Client: The target is a hydrogenase maturation protease from Methanomicrobiales: MKMLLGIGNTLRRDDGAGNYIAHRMKETDWTAVDCGTVPENFTSVVRRNHPALLVFVDASRMGLSPGEFRRVGKEEIEDVSIGTHSLPLSHLIDFLADAAEEILFIGIEPEIVADGEGLSESVVEGAERLIEMLKKERVFDIEQLSLTRR

The starting binder is a nanobody, numbered sequentially along its chain: QVQLVESGGGLVQAGGSLRLSCAASGNISNLNLAGWYRQTPGSQRELVATILARNGRFAGNTNYVDSVKGRFTISGDNAKNTVYLQMSSLKPEDTAVYYCNLKFEDPDYDIDPQYWGQGTQVTVSS

Predicted starting complex, target first:
């Protein structure tokens, strides 16, 4: 009933955080999928499972300390996105709105986004804290991101 | 199965316009996403534009790479099972082979199946 889609690029250092979390969550009672950079290719598996809770996880520039994570509102996802996307995740969430009872996005702040493999220590530590909250079903205890726009 | 045929490419002068067509044969009732990509020799195929579909009908949500925003428009014709790319204000750097891509929802797959067209050459002379 709980499903996680990890988004990221493992060849861009901390941009692999979502991939890392998805792999770690496969040993839990969550259905976890590593989407790479193309979460839009995984609509069939979401609709087939019809999860009560669908969580997207991606590295996000939120102005926080590296490894910090927040729930991000659908309307703010593109504001904190890293890189160019083939389909804005907010559009994919709208497209999947009838496929899950609740959909959340969690951003995790990177330290290093550059060519190379492997997460920085701060992001591994943050990812592990997020994983523990997910395993304990405490996703709603995660702080909501507050953005102030000029 | 689904077969895709692109057409509408050709040679055009800078500032000109072309409309690419991608006609799909077969059942497209489970179409999720249609898109246009382009590739130059020695480079990876890159996204140009996408349009979301639901139940074989184009939903209207579109996305474009920054270099074509305001110049290109993706659209679909449900009656003809055809996806279009209207290209305006063409520049020499738009020269590439353009490919149509359709992605389908299928409950038998974890990764949504997709189909590519054969490609159509667009050449923009200066």
């Amino acid at each position: 009933m709980k499903m996680l889609l990890g988004i990221g690029n493992t060849l861009r250092r901390d941009d692999g955080a979502g991939n890392y979390i998805a792999h770690r969550m496969k040993e839990t009672d969550w259905t976890a999928v590593d989407c790479g950079t193309v979460p839009e290719n995984f609509t069939s598996v979401v609709r087939r499972n019809h999860p009560a809770l669908l969580v997207f996880v991606d590295a996000s520039r939120m102005g926080l300390s590296p490894g910090e994570f927040r729930r991000v509102g659908k309307e703010e996802i593109e504001d904190v996105s890293i890189g160019t996307h083939s389909l804005p995740l907010s559009h994919l969430i709208d497209f999947l709105a009838d496929a899950a009872e609740e959909i959340l996005f969690i951003g995790i702040e990177p330290e290093i986004v550059a060519d190379g493999e492997g997460l920085s220590e701060s992001v591994v530590e943050g990812a592990e804290r997020l994983i523990e909250m997910l395993k304990k079903e405490r996703v709603f205890d995660i702080e909501q991101l507050s953005l102030t726009r000029r | 199965q689904v077969q895709l045929v692109e057409s509408g490419g050709g040679l055009v002068q800078a500032g000109g316009s072309l409309r690419l067509s991608c006609a799909a044969s077969g059942n497209i009732s489970n179409l999720n996403l249609a898109g246009w990509y382009r590739q130059t020799p020695g480079s990876q195929r890159e996204l140009v534009a996408t349009i979301l579909a639901r139940n074989g009908r184009f939903a209207g949500n579109t996305n474009y790479v920054d270099s074509v925003k305001g110049r290109f428009t993706i659209s679909g014709d449900n009656a003809k099972n055809t996806v279009y790319l209207q290209m305006s204000s063409l520049k020499p750097e738009d020269t590439a082979v353009y490919y149509c891509n359709l992605k389908f929802e299928d409950p038998d797959y974890d990764i949504d199946p997709q189909y590519w067209g054969q490609g159509t050459q667009v050449t923009v002379s200066s």

Where do they meet?

Consultant: The binder's CDR3 lies along the target's helical stretch from E40 to R48. CDR1, CDR2 and the framework reach the target's F95 and its loop around S86. All structures and binding changes here are computed rather than measured.

Client: The binder's D112, in CDR3, hydrogen-bonds to the target's N41, T43 and S44. Could D112Y give a tighter hold?

Consultant: No, a far looser hold is predicted, with no reliable pose. A bulky ring probably cannot fit where the short side chain makes those bonds.

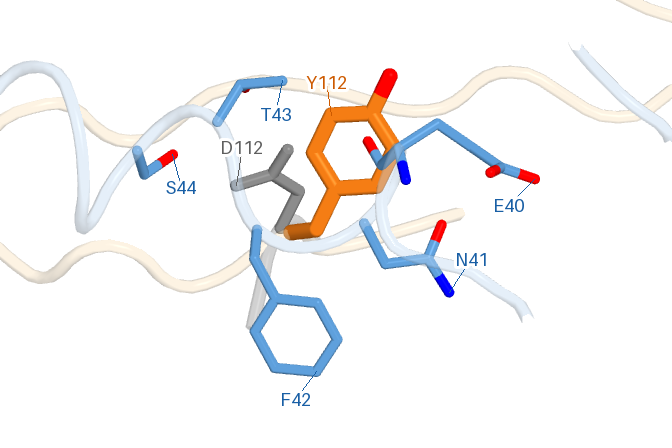
D112Y laid onto the earlier pose near target residues E40 to S44, with the old side chain gray, the new one orange and the target blue. Dashes in these pictures mark polar contacts in a single prediction; the text follows the consensus of the predictions, so the two can differ.

Client: The binder's D106, also in CDR3, bonds through its backbone to the target's S44. Should I expect D106N to boost binding?

Consultant: No, expect a steep decline and an uncertain pose. A backbone contact doesn't explain that; perhaps the aspartate helps shape the loop.

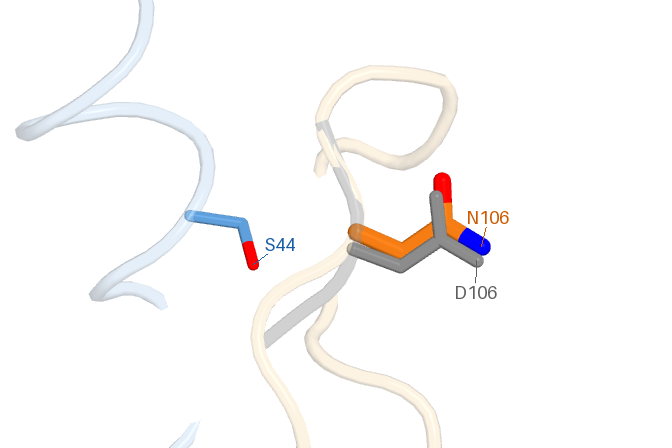
D106N beside the target's S44.

Client: In CDR1, N32 hydrogen-bonds to the target's T43 and touches F95. True or false: N32F strengthens binding.

Consultant: True, predicted binding improves. The ring gives up the hydrogen bond but rests against both residues, and the binder's E105 now bonds to T43. An aromatic neighbor plausibly suits the target's F95. This candidate becomes the running best.

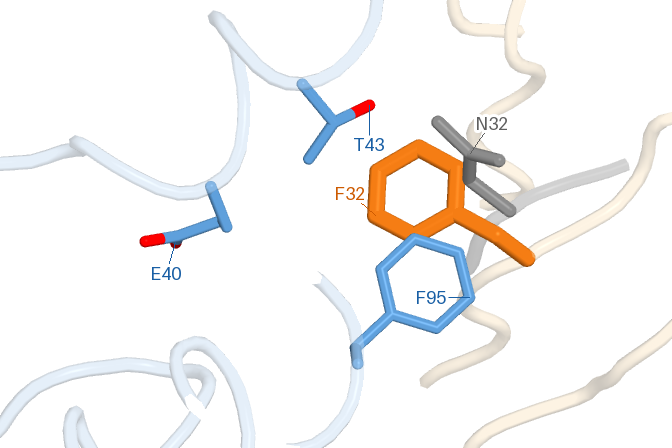
N32F with the target's E40, T43 and F95.

Client: Besides that bond, E105 in CDR3 contacts the target's F95 and forms a salt bridge with R47. If the binder carried E105D, would binding get stronger?

Consultant: No, it is predicted to weaken. The salt bridge survives, but the T43 bond goes, as does a bridge from the binder's K103 to the target's E40. Aspartate seems too short.

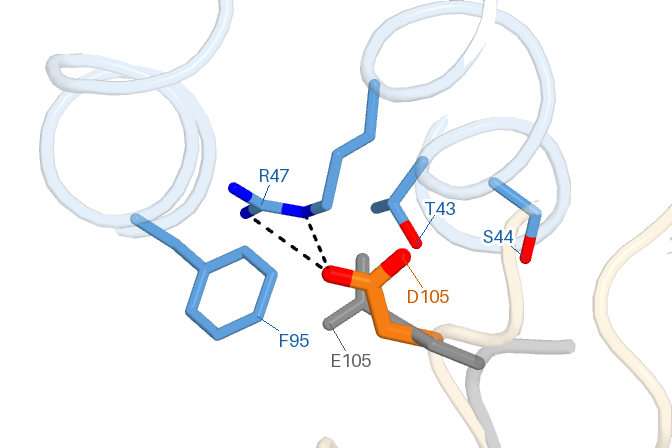
E105D with the target's T43, R47 and F95.

Client: Y109 in CDR3 makes a backbone bond to the target's R48. Is the Y109H variant predicted to be the better binder?

Consultant: No, predicted worse. That bond remains, so the contacts leave the drop unexplained.

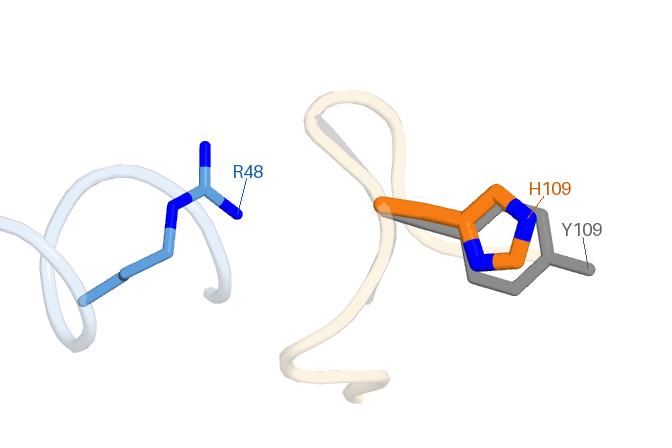
Y109H beside the target's R48.

Client: L33 in CDR1 touches the target's L87, E105 holds T43 and R47, and Y109 bonds to R48. What consequence do L33Y, E105N and Y109L have together?

Consultant: Predicted binding becomes much weaker, and no pose is dependable. Losing the charge that pairs with R47 may contribute, but the substitutions can't be separated.

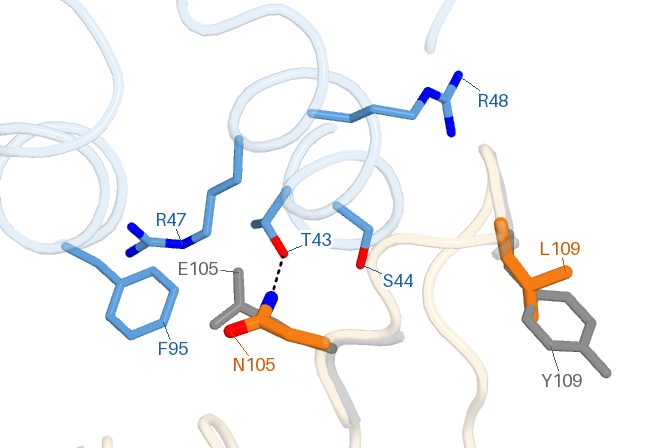
E105N and Y109L with the target's T43, R47, R48 and F95.

Client: R54 in CDR2 sits near the target's R47, another positive charge. Could R54L tighten the hold?

Consultant: No, the modelled hold stays similar. Leucine removes the like-charge pairing and touches the target's F95, apparently for no net gain. The running best still carries only N32F.

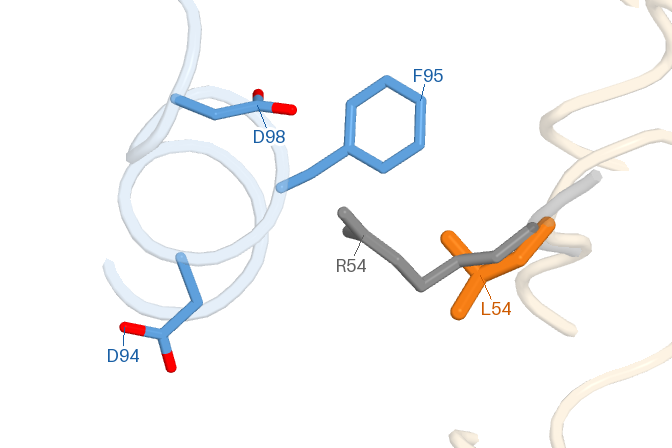
R54L with the target's D94, F95 and D98.

Client: The binder's F32 rests on the target's T43 and F95, L33 on L87, and E105 bridges to R47. Should I expect a boost from F32L, L33I and E105W?

Consultant: No, expect a large decline, with no trustworthy pose. Losing the ring at 32 or replacing glutamate with bulky tryptophan could each be responsible.

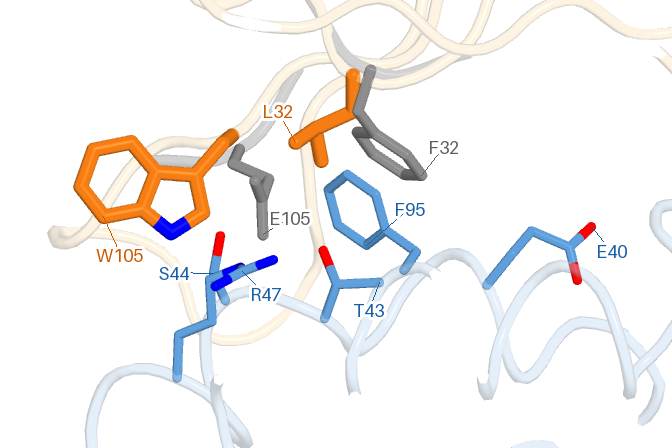
F32L and E105W with the target's T43, R47 and F95.

Client: The binder's R54 lies near the target's R47, while Y109 and D110 in CDR3 hold R48 by a backbone bond and a salt bridge. True or false: R54P, Y109M and D110N strengthen binding.

Consultant: True, computed binding improves. Proline meets the target's F95, methionine keeps the backbone bond, and asparagine hydrogen-bonds to R48. Proline might also stiffen CDR2, though no substitution earns individual credit. All three join the running best.

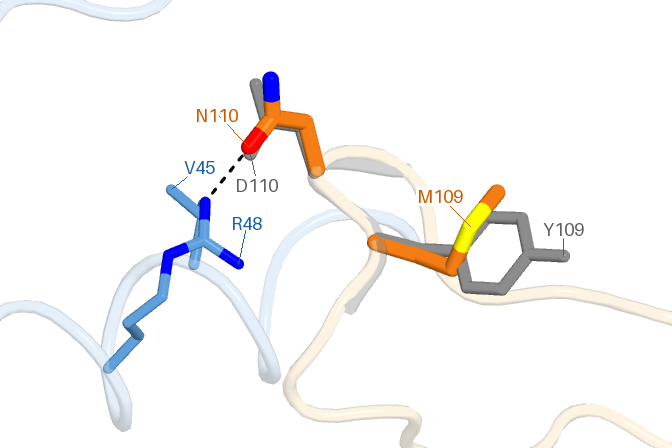
D110N and Y109M with the target's V45 and R48.

Client: The binder's P54 now touches the target's F95. In CDR3, P107 bonds through its backbone to R48 and I111 lies against F42. With P54R, P107Q and I111T, would binding get stronger?

Consultant: No, it is predicted to weaken greatly. Glutamine keeps the backbone bond, but arginine only grazes the target's D94, and threonine scarcely reaches N41 and F42. Lost nonpolar packing is a likely cause.

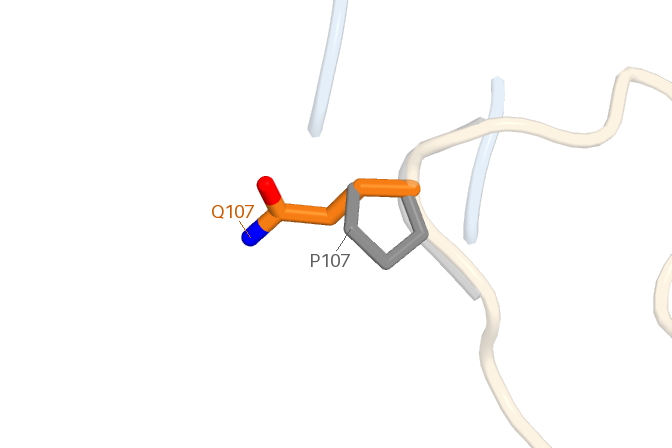
P107Q, with no target residue close enough to be drawn.

Client: T50 in CDR2 hydrogen-bonds to the backbone of the target's S86, P54 touches F95, and D112 grips N41 through S44. Is the T50V, P54F, D112E variant predicted to be better?

Consultant: No, predicted far worse, without a credible pose. As with tyrosine, a longer side chain at 112 may not fit, although the other substitutions could contribute.

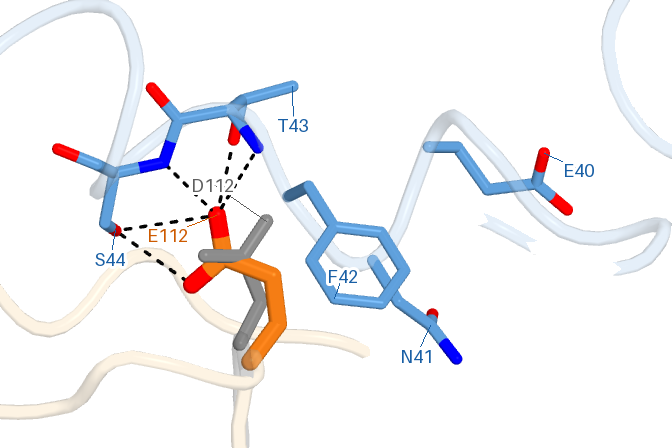
D112E with target residues E40 to S44.

Client: T50 bonds to the target's S86, and nearby L52 contacts L87 and H91. What consequence do T50I and L52Q have?

Consultant: Binding is modelled as much weaker, with the pose unresolved. Isoleucine may crowd the target's loop, or polar glutamine may suit the leucine contact poorly.

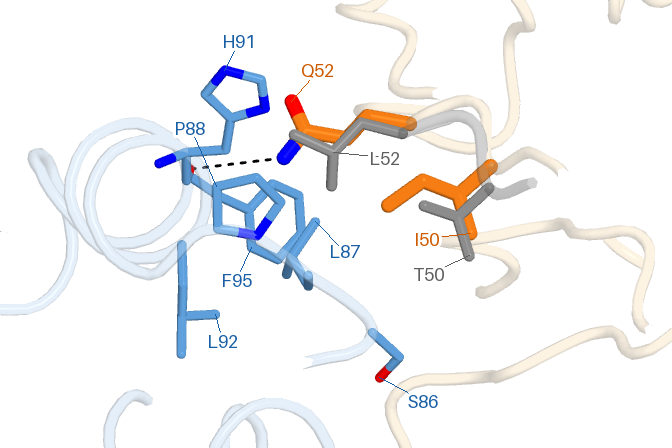
T50I and L52Q with the target's S86, L87, H91 and F95.

Client: The binder's E105 holds the target's T43 and R47, and N110 hydrogen-bonds to R48. Could E105L with N110D give a tighter hold?

Consultant: No, a looser hold is predicted. Aspartate restores the R48 salt bridge. Leucine still touches T43 and R47 but bonds to neither, and the binder's K103 loses its bonds to E40 and N41. Those losses probably outweigh the gain.

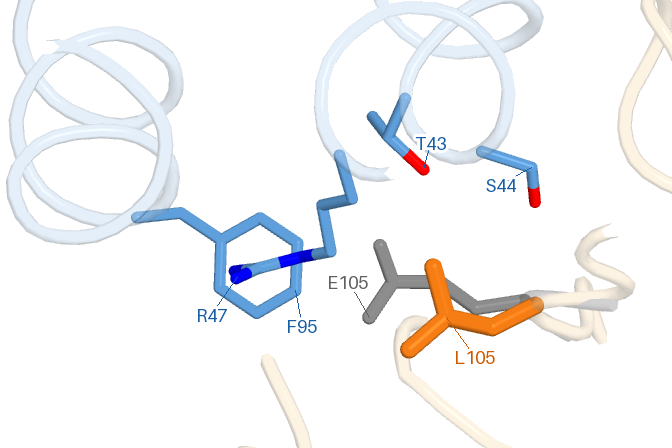
E105L with the target's T43, R47 and F95.

Client: Take T50, bonded to the target's S86, and D112, bonded to N41, T43 and S44. Should I expect T50V with D112N to boost binding?

Consultant: Yes, a boost is likely. Valine loses the hydrogen bond but stays against S86. Asparagine keeps bonds to all three partners and adds one to the backbone of the target's E40, plausibly because an amide can donate hydrogen bonds. Neither is tested alone, and both enter the running best. Valine's presence here suggests that P54F or D112E caused the earlier drop.

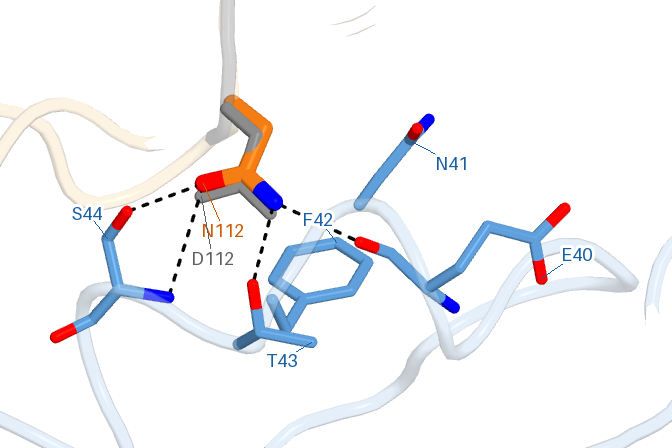
D112N with target residues E40 to S44.

Client: The binder's P54 touches the target's F95, E105 bridges to R47, and N112 bonds along E40 to S44. True or false: P54K, E105W and N112D strengthen binding.

Consultant: False; predicted binding gets far weaker, with no reliable pose. Aspartate at 112 is tolerated in earlier candidates, so tryptophan or lysine seems the likelier cause.

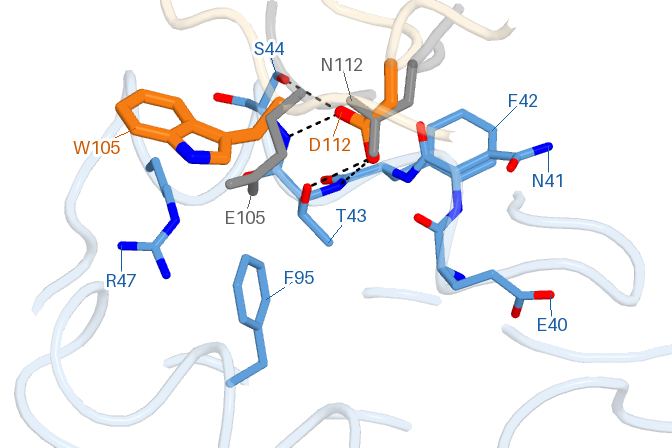
N112D and E105W with target residues E40 to S44, R47 and F95.

Client: Which design comes out best overall?

Consultant: The one carrying N32F, T50V, R54P, Y109M, D110N and D112N. It has a confidently modelled interface and is predicted to bind far better than the start: QVQLVESGGGLVQAGGSLRLSCAASGNISNLFLAGWYRQTPGSQRELVAVILAPNGRFAGNTNYVDSVKGRFTISGDNAKNTVYLQMSSLKPEDTAVYYCNLKFEDPDMNINPQYWGQGTQVTVSS

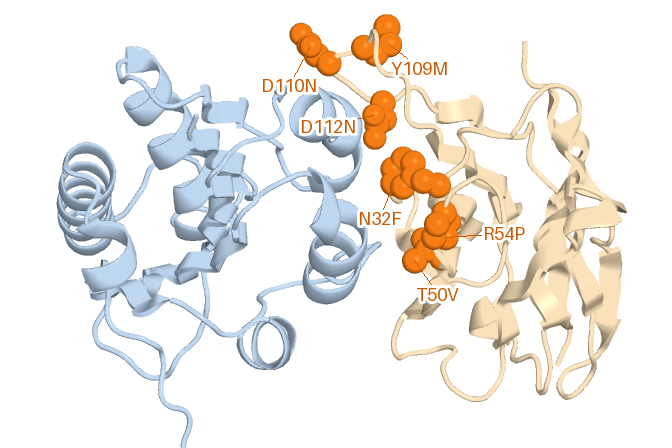
The final complex, with the target pale blue, the binder pale orange and the changed side chains as orange spheres.

Client: What does this target want from a binder?

Consultant: The predictions favor a short polar side chain at binder position 112 against the target's E40 to S44, and glutamate at 105 to reach both T43 and R47. The binder's K103 pairs with E40, while its CDR3 backbone holds S44 and R48; a salt bridge to R48 appears optional.

They also favor nonpolar contacts: the binder's F32, L52 and P54 around the target's F95, I111 against F42, and a compact residue at 50 against S86. The last three of those binder positions, like 52, change only in combinations in their best or worst candidates, so their roles are less certain. Avoid enlarging 112, replacing E105, and the substitutions D106N and Y109H, which lower predicted binding for reasons the contacts don't reveal.